# Side-chain chemistry at a minibinder interface with flavodoxin

The binder covers a surface of flavodoxin made largely of loops, where glycines, small polar residues and aromatic rings lie beside several acidic side chains. The target comes from Gammaproteobacteria, and the binder is a helical miniprotein of 72 residues.

Target sequence: MNQIVICVGSVYGAALETARAVRTALQAEGFSVELHEAPTLASVTETEGAVLICTSTTGTGDLPENIAPLYQGLTNEYPNIVGRPFGVITLGDSSYFESFGGAGDLIFEAFTELAAKPLSPLLKIDAQETADPEEVAVPWSREWARQLTNQ

Starting binder sequence: SRARRLRFMVLEMIDQFERGGSAVRDRLASDPALAERNARILEEALERIPDSFSEEQAEAARAMLDFIRSIR

The predicted pose of the binder on its target:
Amino acid sequence: MNQIVICVGSVYGAALETARAVRTALQAEGFSVELHEAPTLASVTETEGAVLICTSTTGTGDLPENIAPLYQGLTNEYPNIVGRPFGVITLGDSSYFESFGGAGDLIFEAFTELAAKPLSPLLKIDAQETADPEEVAVPWSREWARQLTNQ
Amino acid sequence: SRARRLRFMVLEMIDQFERGGSAVRDRLASDPALAERNARILEEALERIPDSFSEEQAEAARAMLDFIRSIR
Repeated sequence: MNQIVICVGSVYGAALETARAVRTALQAEGFSVELHEAPTLASVTETEGAVLICTSTTGTGDLPENIAPLYQGLTNEYPNIVGRPFGVITLGDSSYFESFGGAGDLIFEAFTELAAKPLSPLLKIDAQETADPEEVAVPWSREWARQLTNQ
Repeated sequence: SRARRLRFMVLEMIDQFERGGSAVRDRLASDPALAERNARILEEALERIPDSFSEEQAEAARAMLDFIRSIR
């Protein structure tokens, strides 16, 4: 499997920039990578390969507006994505105690409740702990994607 | 890499402020130490790395800073 769809939950923030860096790195590894900046359920159901979510979290744990339609589709439409490989990268700031990484948790749970296959645990990147989210996300994404070729 | 850390922190702060609604505003209003720390980060970033932000990002950062100053 060499196809990856990155779905981004950020309007003008670090998650979009991180997703672009991840796309570049995975393309250099030979993957065919699509990046969806306004993902919908169709971004998952009308594509093949693995799904990688890269999202920020709002202060209340809510999803950014541009990825909420994907989440709503997963939870309302009950698509058949059994065994679909996926991963989640979530960015946040632990100084907002209740909100850290909550958007990623919601999406990870939605995929797993539909029996999609998580290739790795959810990655949470904390603004309080790292200066450069790409330095965390890129190596993680290579290891995550390596599982697609280890079959 | 202080500049990249400042930029990352500000982008996450303004994204949460613009989209977090009343909860983020209430949290800042109820925790003066958090509010002051965020204000210092926003001030430093706008002074030292203003060219690292788009016009929209800089406007959002200034709006958040103005909000924090209004609740002191």

All structures and outcomes here are computed, with effects on binding inferred from modelled complexes rather than measured. Each design adds mutations to the best binder so far, called the working design, and is ranked against it.

## The first helix and its neighbours

The first design, F8K/R27L, ranks worse than the starting binder. On the binder's first helix, Phe8 lies against a largely nonpolar target patch that includes Ala14, Leu91 and Pro133, while Arg27 on its second helix rests on target Phe97. The variant cannot be placed reliably on the target. Putting a charge in place of the ring is a plausible cost, but its effect cannot be separated from that of R27L.

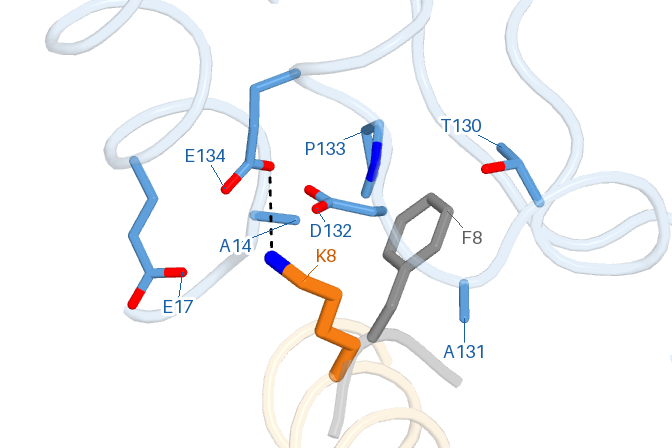
F8K near target Ala14, Glu17 and Pro133, with the old side chain in gray, the new one in orange and target residues in blue. Each close-up shows one of several predicted models, with close polar atoms joined by dashes; the text goes by what most predictions agree on, which may be fewer bonds.

L11R/E12N/Q16G also gives a predicted loss. In the working design, binder Leu11 covers target Gly13, binder Glu12 hydrogen-bonds to target Ser56, and binder Gln16 meets target Thr58 and Tyr96. With all three replaced, the binding arrangement becomes uncertain. Glycine may weaken the helix as well as removing a contacting side chain.

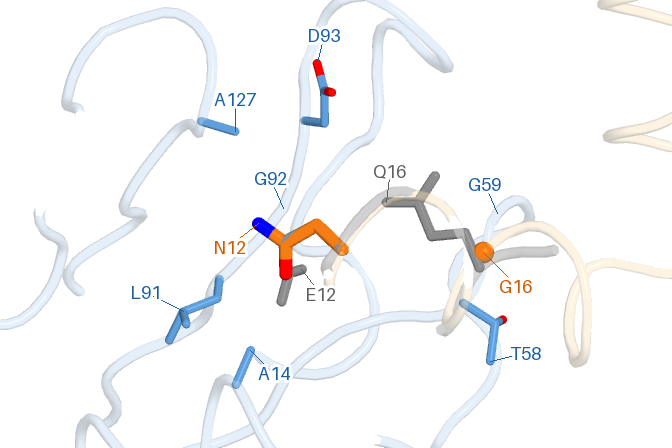
E12N and Q16G with target Ala14, Thr58, Gly59 and Leu91.

L11S alone ranks worse, and no dependable complex emerges. Because target Gly13 has no side chain, the binder's leucine can lie close to the backbone there. Serine is probably too small and polar to cover the same surface.

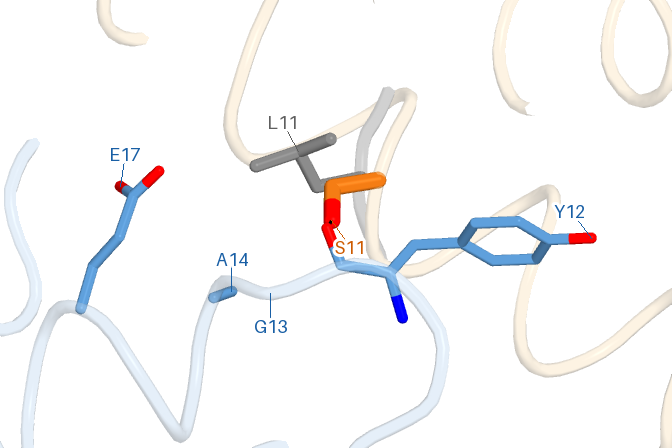
L11S beside target Tyr12, Gly13, Ala14 and Glu17.

M9W leaves the ranking essentially unchanged. Binder Met9 only grazes target Ala127 and Gln128, and tryptophan merely brushes the alanine, while binder Phe8 loses contact with target Ile125. The larger ring appears to find no useful surface, and methionine stays.

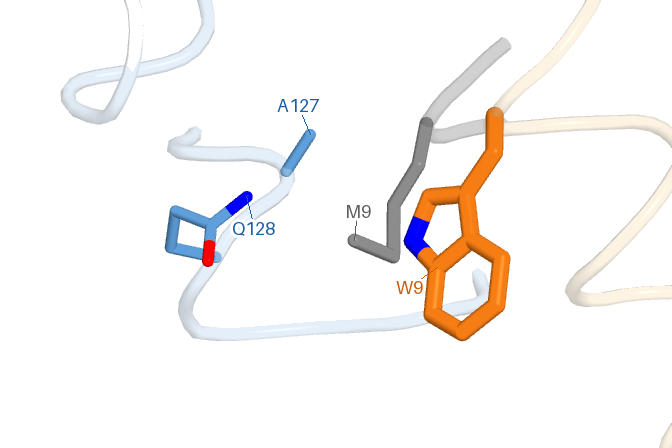
M9W opposite target Ala127 and Gln128.

R19K is likewise neutral and is not kept. In the loop after the binder's first helix, Arg19 lies against target Val11 and Thr58. Lysine keeps the valine contact and trades the threonine for target Glu65, while binder Asp15 gains a hydrogen bond to target Ser56. Either positive side chain seems acceptable here.

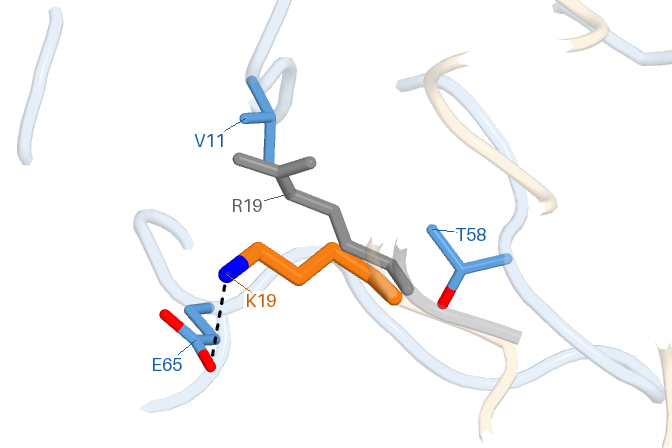
R19K among target Val11, Thr58 and Glu65.

## The acidic rim and adjoining loops

With R4L/F8I/Q16L, the design ranks worse. Leucine cannot reproduce the salt bridge from binder Arg4 to target Asp132, isoleucine lacks the broad ring of binder Phe8, and binder position 16 loses its polar amide. Any of these could matter, and the modelled placement is too uncertain to distinguish them.

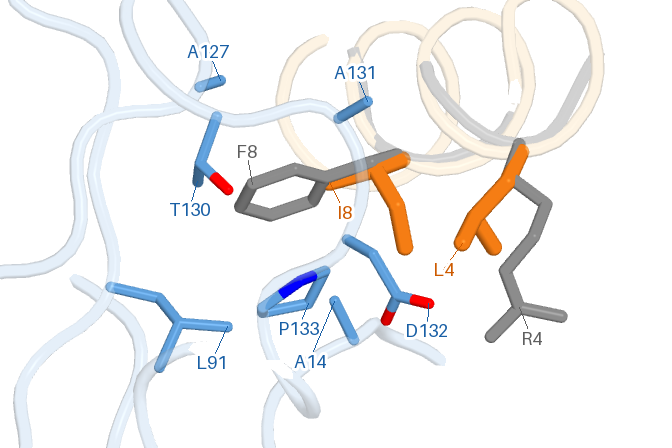
F8I and R4L, laid onto the earlier design's pose, near target Ala14, Leu91, Asp132 and Pro133.

R4N/L28M brings another predicted loss, without a trustworthy model of the complex. Binder Leu28, on the second helix, has only marginal contact with target Tyr96. Suspicion therefore leans toward the shorter asparagine at binder position 4, which may not reach target Asp132, although neither mutation is tested alone.

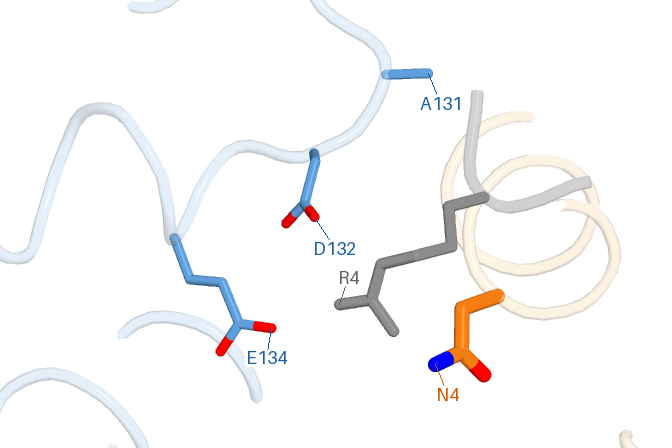
R4N beside target Ala131, Asp132 and Glu134.

M9W/D15Q/Q57F ranks worse. The original residues all touch the target lightly: binder Asp15 skims target Val11 and Ser56, and Gln57 on the binder's fourth helix skims target Tyr12. The new contacts cannot be established. Since M9W alone is neutral, the cost probably comes from the other mutations or from the combination.

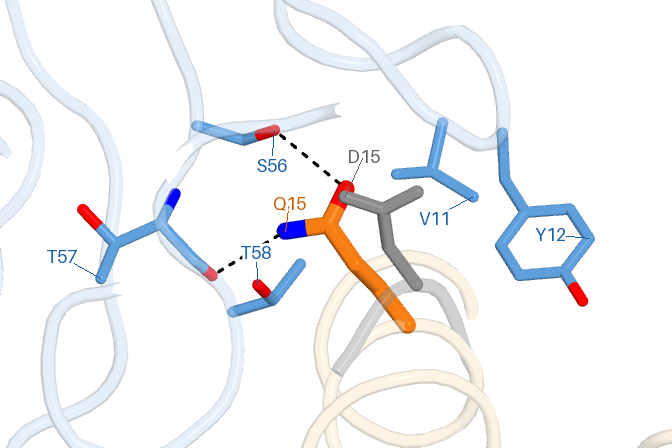
D15Q with target Val11, Tyr12, Ser56 and Thr58.

R4H/M9R/I14A produces a large predicted gain and becomes the working design. Binder Arg9 forms a salt bridge with target Asp93 and lies along target Ala127, which methionine hardly reaches. Binder His4 replaces the salt bridge to target Asp132 with a hydrogen bond and close packing. Binder Ala14 settles against target Tyr12, whereas isoleucine has no consistent partner.

Neighbouring contacts shift too. Binder Phe8 leaves target Leu91, Ile125 and Ala127 for Glu17 and Glu134, and binder Asp15 now meets target Tyr12. The new charge pair and a closer fit around the small alanine are both reasonable explanations, but no single mutation can take the credit.

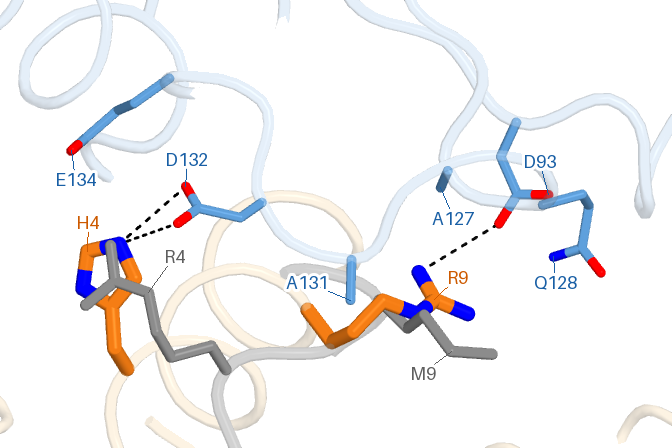
R4H and M9R with target Asp93, Ala127 and Asp132.

## The loops around target Ser10 and Ser56

R5N/D15Y ranks about level with the new working design and is set aside. Binder position 5 touches target Ala131 with either side chain. Binder Asp15 by now hydrogen-bonds to target Ser10 and Ser56 and to the backbone of target Val11 and Tyr12. Tyrosine exchanges this network for packing against target Val11, Ser56, Thr57, Thr58 and Pro64, while hydrogen bonds elsewhere are both made and broken. The level result could conceal opposing effects of the two mutations.

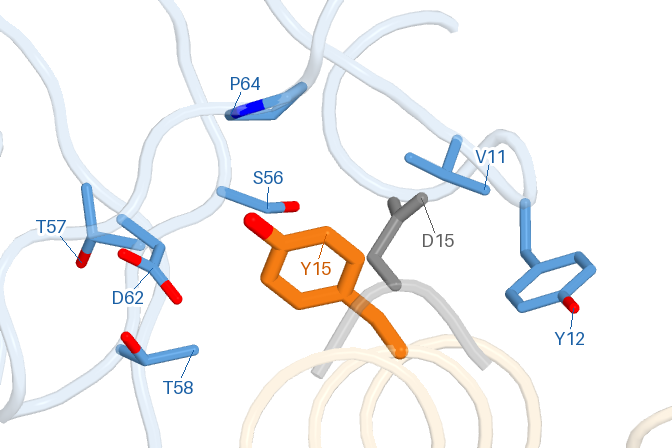
D15Y among target Val11, Ser56, Thr57, Thr58 and Pro64.

D15W, made alone, is a predicted loss. Tryptophan spreads across the target loops as far as Leu63 and Pro64, but makes none of the aspartate's hydrogen bonds. Binder Phe8 also shifts from target Glu17 and Glu134 back to Leu91. A small carboxylate is well suited to serine hydroxyls and backbone amides, and wider packing apparently does not compensate for its removal.

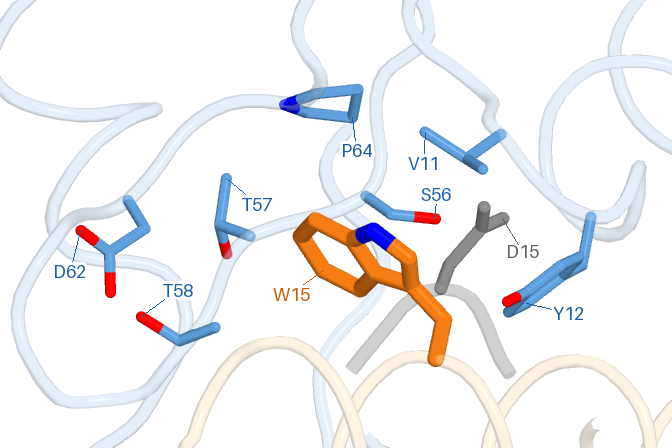
D15W among target Val11, Tyr12, Ser56, Thr58 and Pro64.

## The helix face between target Glu17 and Asp93

R7H/R9H/A60T ranks far worse. It removes the arginines that form salt bridges from binder position 7 to target Glu17 and from binder position 9 to target Asp93. It also enlarges Ala60, on the binder's fourth helix, where it meets target Tyr12. No reliable placement results, but histidine, being shorter and mostly neutral, is unlikely to sustain either charge pair.

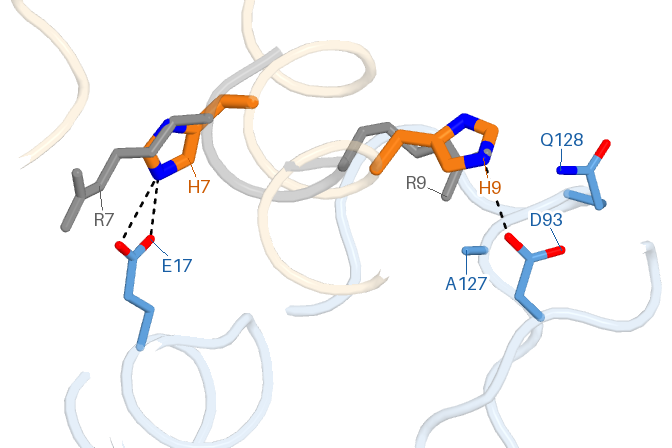
R9H and R7H with target Glu17, Asp93, Ala127 and Gln128.

A large predicted loss also follows R9I/Q16K/A23L. Binder Arg9 again gives way to a residue that cannot pair with target Asp93. Lysine displaces binder Gln16, which hydrogen-bonds to the backbone of target Gly59, and leucine adds bulk where binder Ala23 just reaches target Thr60 and Phe97. The complex is too poorly defined to apportion the loss.

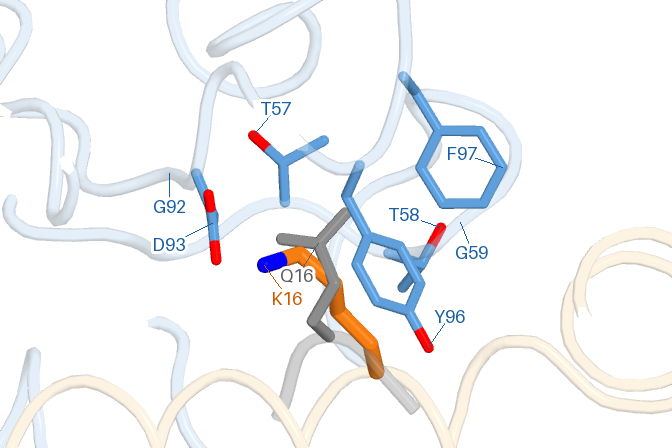
Q16K near target Thr58, Gly59, Asp93 and Tyr96.

F8R/L11Q ranks far worse as well, leaving the binder's position in doubt. In the working design, binder Phe8 and Leu11 together cover target Gly13, Ala14 and Pro133. Flexible polar replacements probably serve this surface poorly, even with target glutamates near the new arginine.

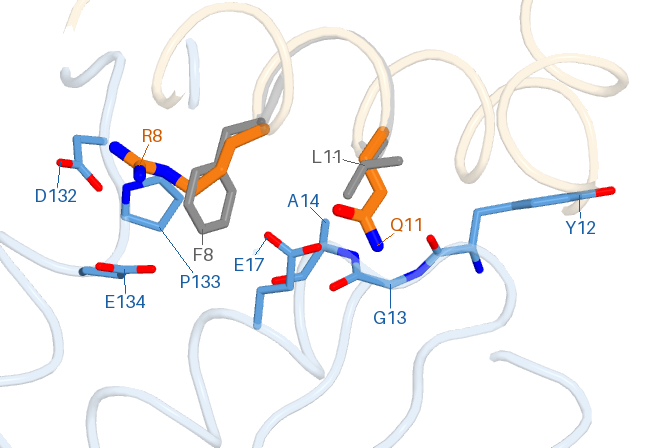
F8R and L11Q, laid onto the earlier design's pose, near target Gly13, Ala14, Glu17 and Pro133.

R9E by itself causes a large predicted loss. The mutation puts a negative charge where binder Arg9 pairs with target Asp93, so attraction presumably turns to repulsion. Although the new contacts cannot be read with confidence, this design isolates position 9 as a sensitive site.

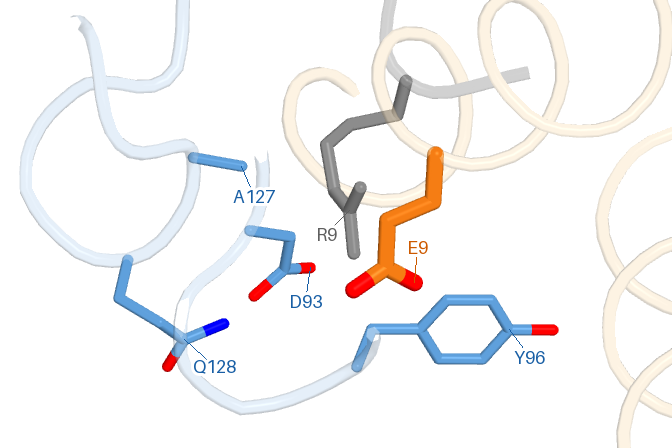
R9E opposite target Asp93, Tyr96, Ala127 and Gln128.

The combination L11W/D15W/A60K ranks far worse and yields no credible arrangement. All three binder positions face the target stretch from Val11 to Ala14, and each receives a larger side chain. Crowding may compound the loss of hydrogen bonds already seen with D15W alone.

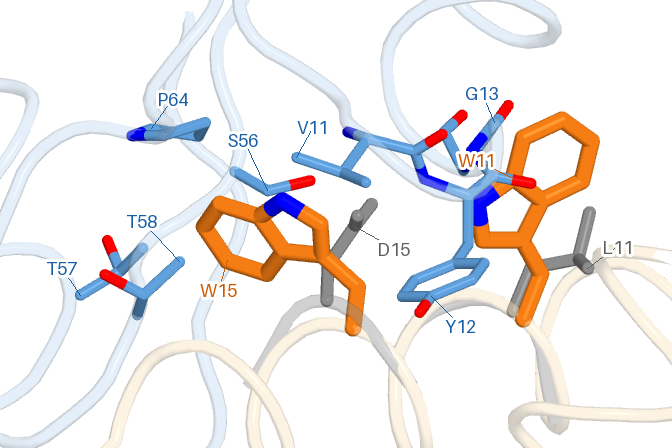
D15W and L11W with target Val11, Tyr12, Gly13, Ala14 and Ser56.

## The two ends of the first helix

R5N, now on its own, ranks better and is carried forward. Like arginine, binder Asn5 rests on target Ala131, and the only other change is that binder His4 no longer packs against target Asp132. These contacts do not explain the gain. The result does suggest that D15Y offsets a benefit from R5N in the earlier pairing.

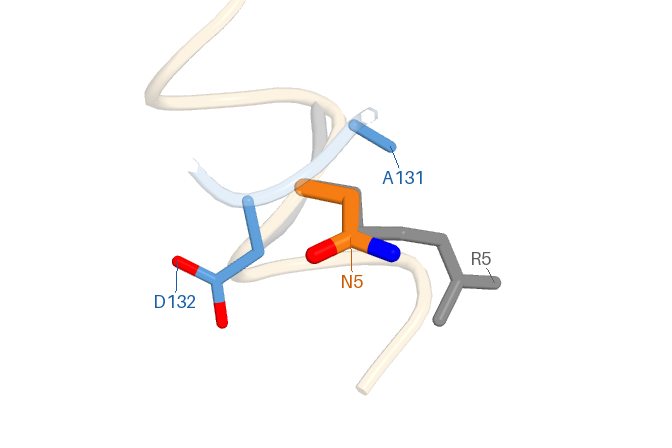
R5N beside target Ala131 and Asp132.

N5Q makes no appreciable difference to the ranking, so asparagine remains. Glutamine keeps the contact with target Ala131, and hydrogen bonds appear from binder Asp15 to the backbone of target Ala14 and from the backbone of binder Gln16 to target Thr58. Position 5 seems to accept a neutral amide of either length.

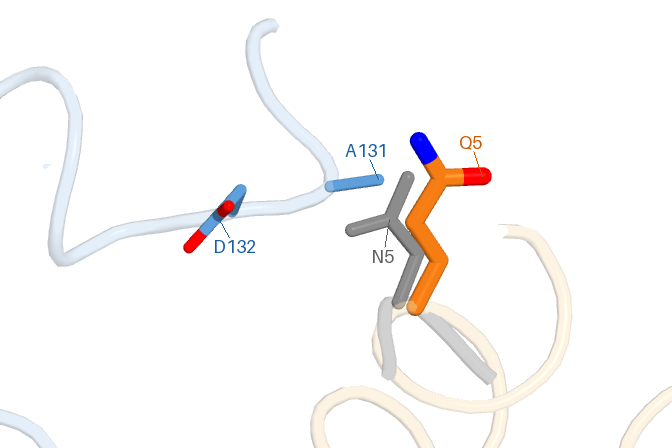
N5Q beside target Ala131 and Asp132.

F8Y/Q16T gives a large predicted gain and is adopted. Binder Tyr8 preserves the ring's contacts with target Ala14, Glu17, Pro133 and Glu134, and adds hydrogen bonds to target Glu134 and to both the side chain and backbone of target Thr18. Binder Thr16 gives up the glutamine's side-chain bond to target Gly59, but keeps the backbone-to-backbone bond and the contact with target Tyr96. Elsewhere, binder His4 regains its packing against target Asp132, and binder Asn38 adds packing against target Tyr96. The tyrosine hydroxyl offers an attractive explanation, since it satisfies polar groups at the edge of the ring's site, but neither mutation is tested separately.

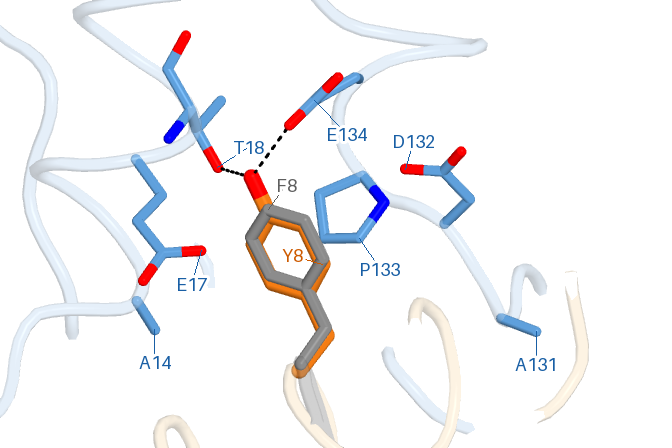
F8Y among target Ala14, Glu17, Thr18, Pro133 and Glu134.

## The interface as a whole

The best design overall is R4H/R5N/F8Y/M9R/I14A/Q16T. It ranks far better than the starting binder, and its interface is predicted with confidence.

Final binder sequence: SRAHNLRYRVLEMADTFERGGSAVRDRLASDPALAERNARILEEALERIPDSFSEEQAEAARAMLDFIRSIR

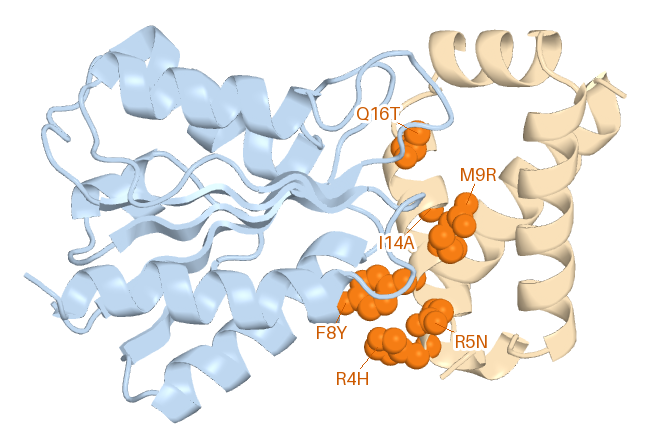
The whole final complex, with the target in pale blue, the binder in pale orange and side chains that differ from the start as orange spheres.

The predictions favor a binder whose first helix carries most of the interface. Its nonpolar contacts call for an aromatic ring at position 8, with tyrosine able to reach target Thr18 and Glu134, and leucine at position 11 over target Gly13. Its polar anchors are arginine at position 9 against target Asp93 and aspartate at position 15 among the target's serines and backbone amides. A neutral amide is preferred to arginine at position 5.

Other preferences rest on combined mutations and are less certain: binder His4 at target Asp132, binder Arg7 at target Glu17, binder Thr16 beside target Gly59, and alanines at binder positions 14 and 60 against target Tyr12. The binder's second and third helices complete the interface around target Tyr96 and Phe97. The predictions disfavor a negative charge at binder position 9, a small polar residue at position 11 and a bulky ring in place of the hydrogen bonds at position 15, and every design that removes the aromatic ring at position 8 ranks worse.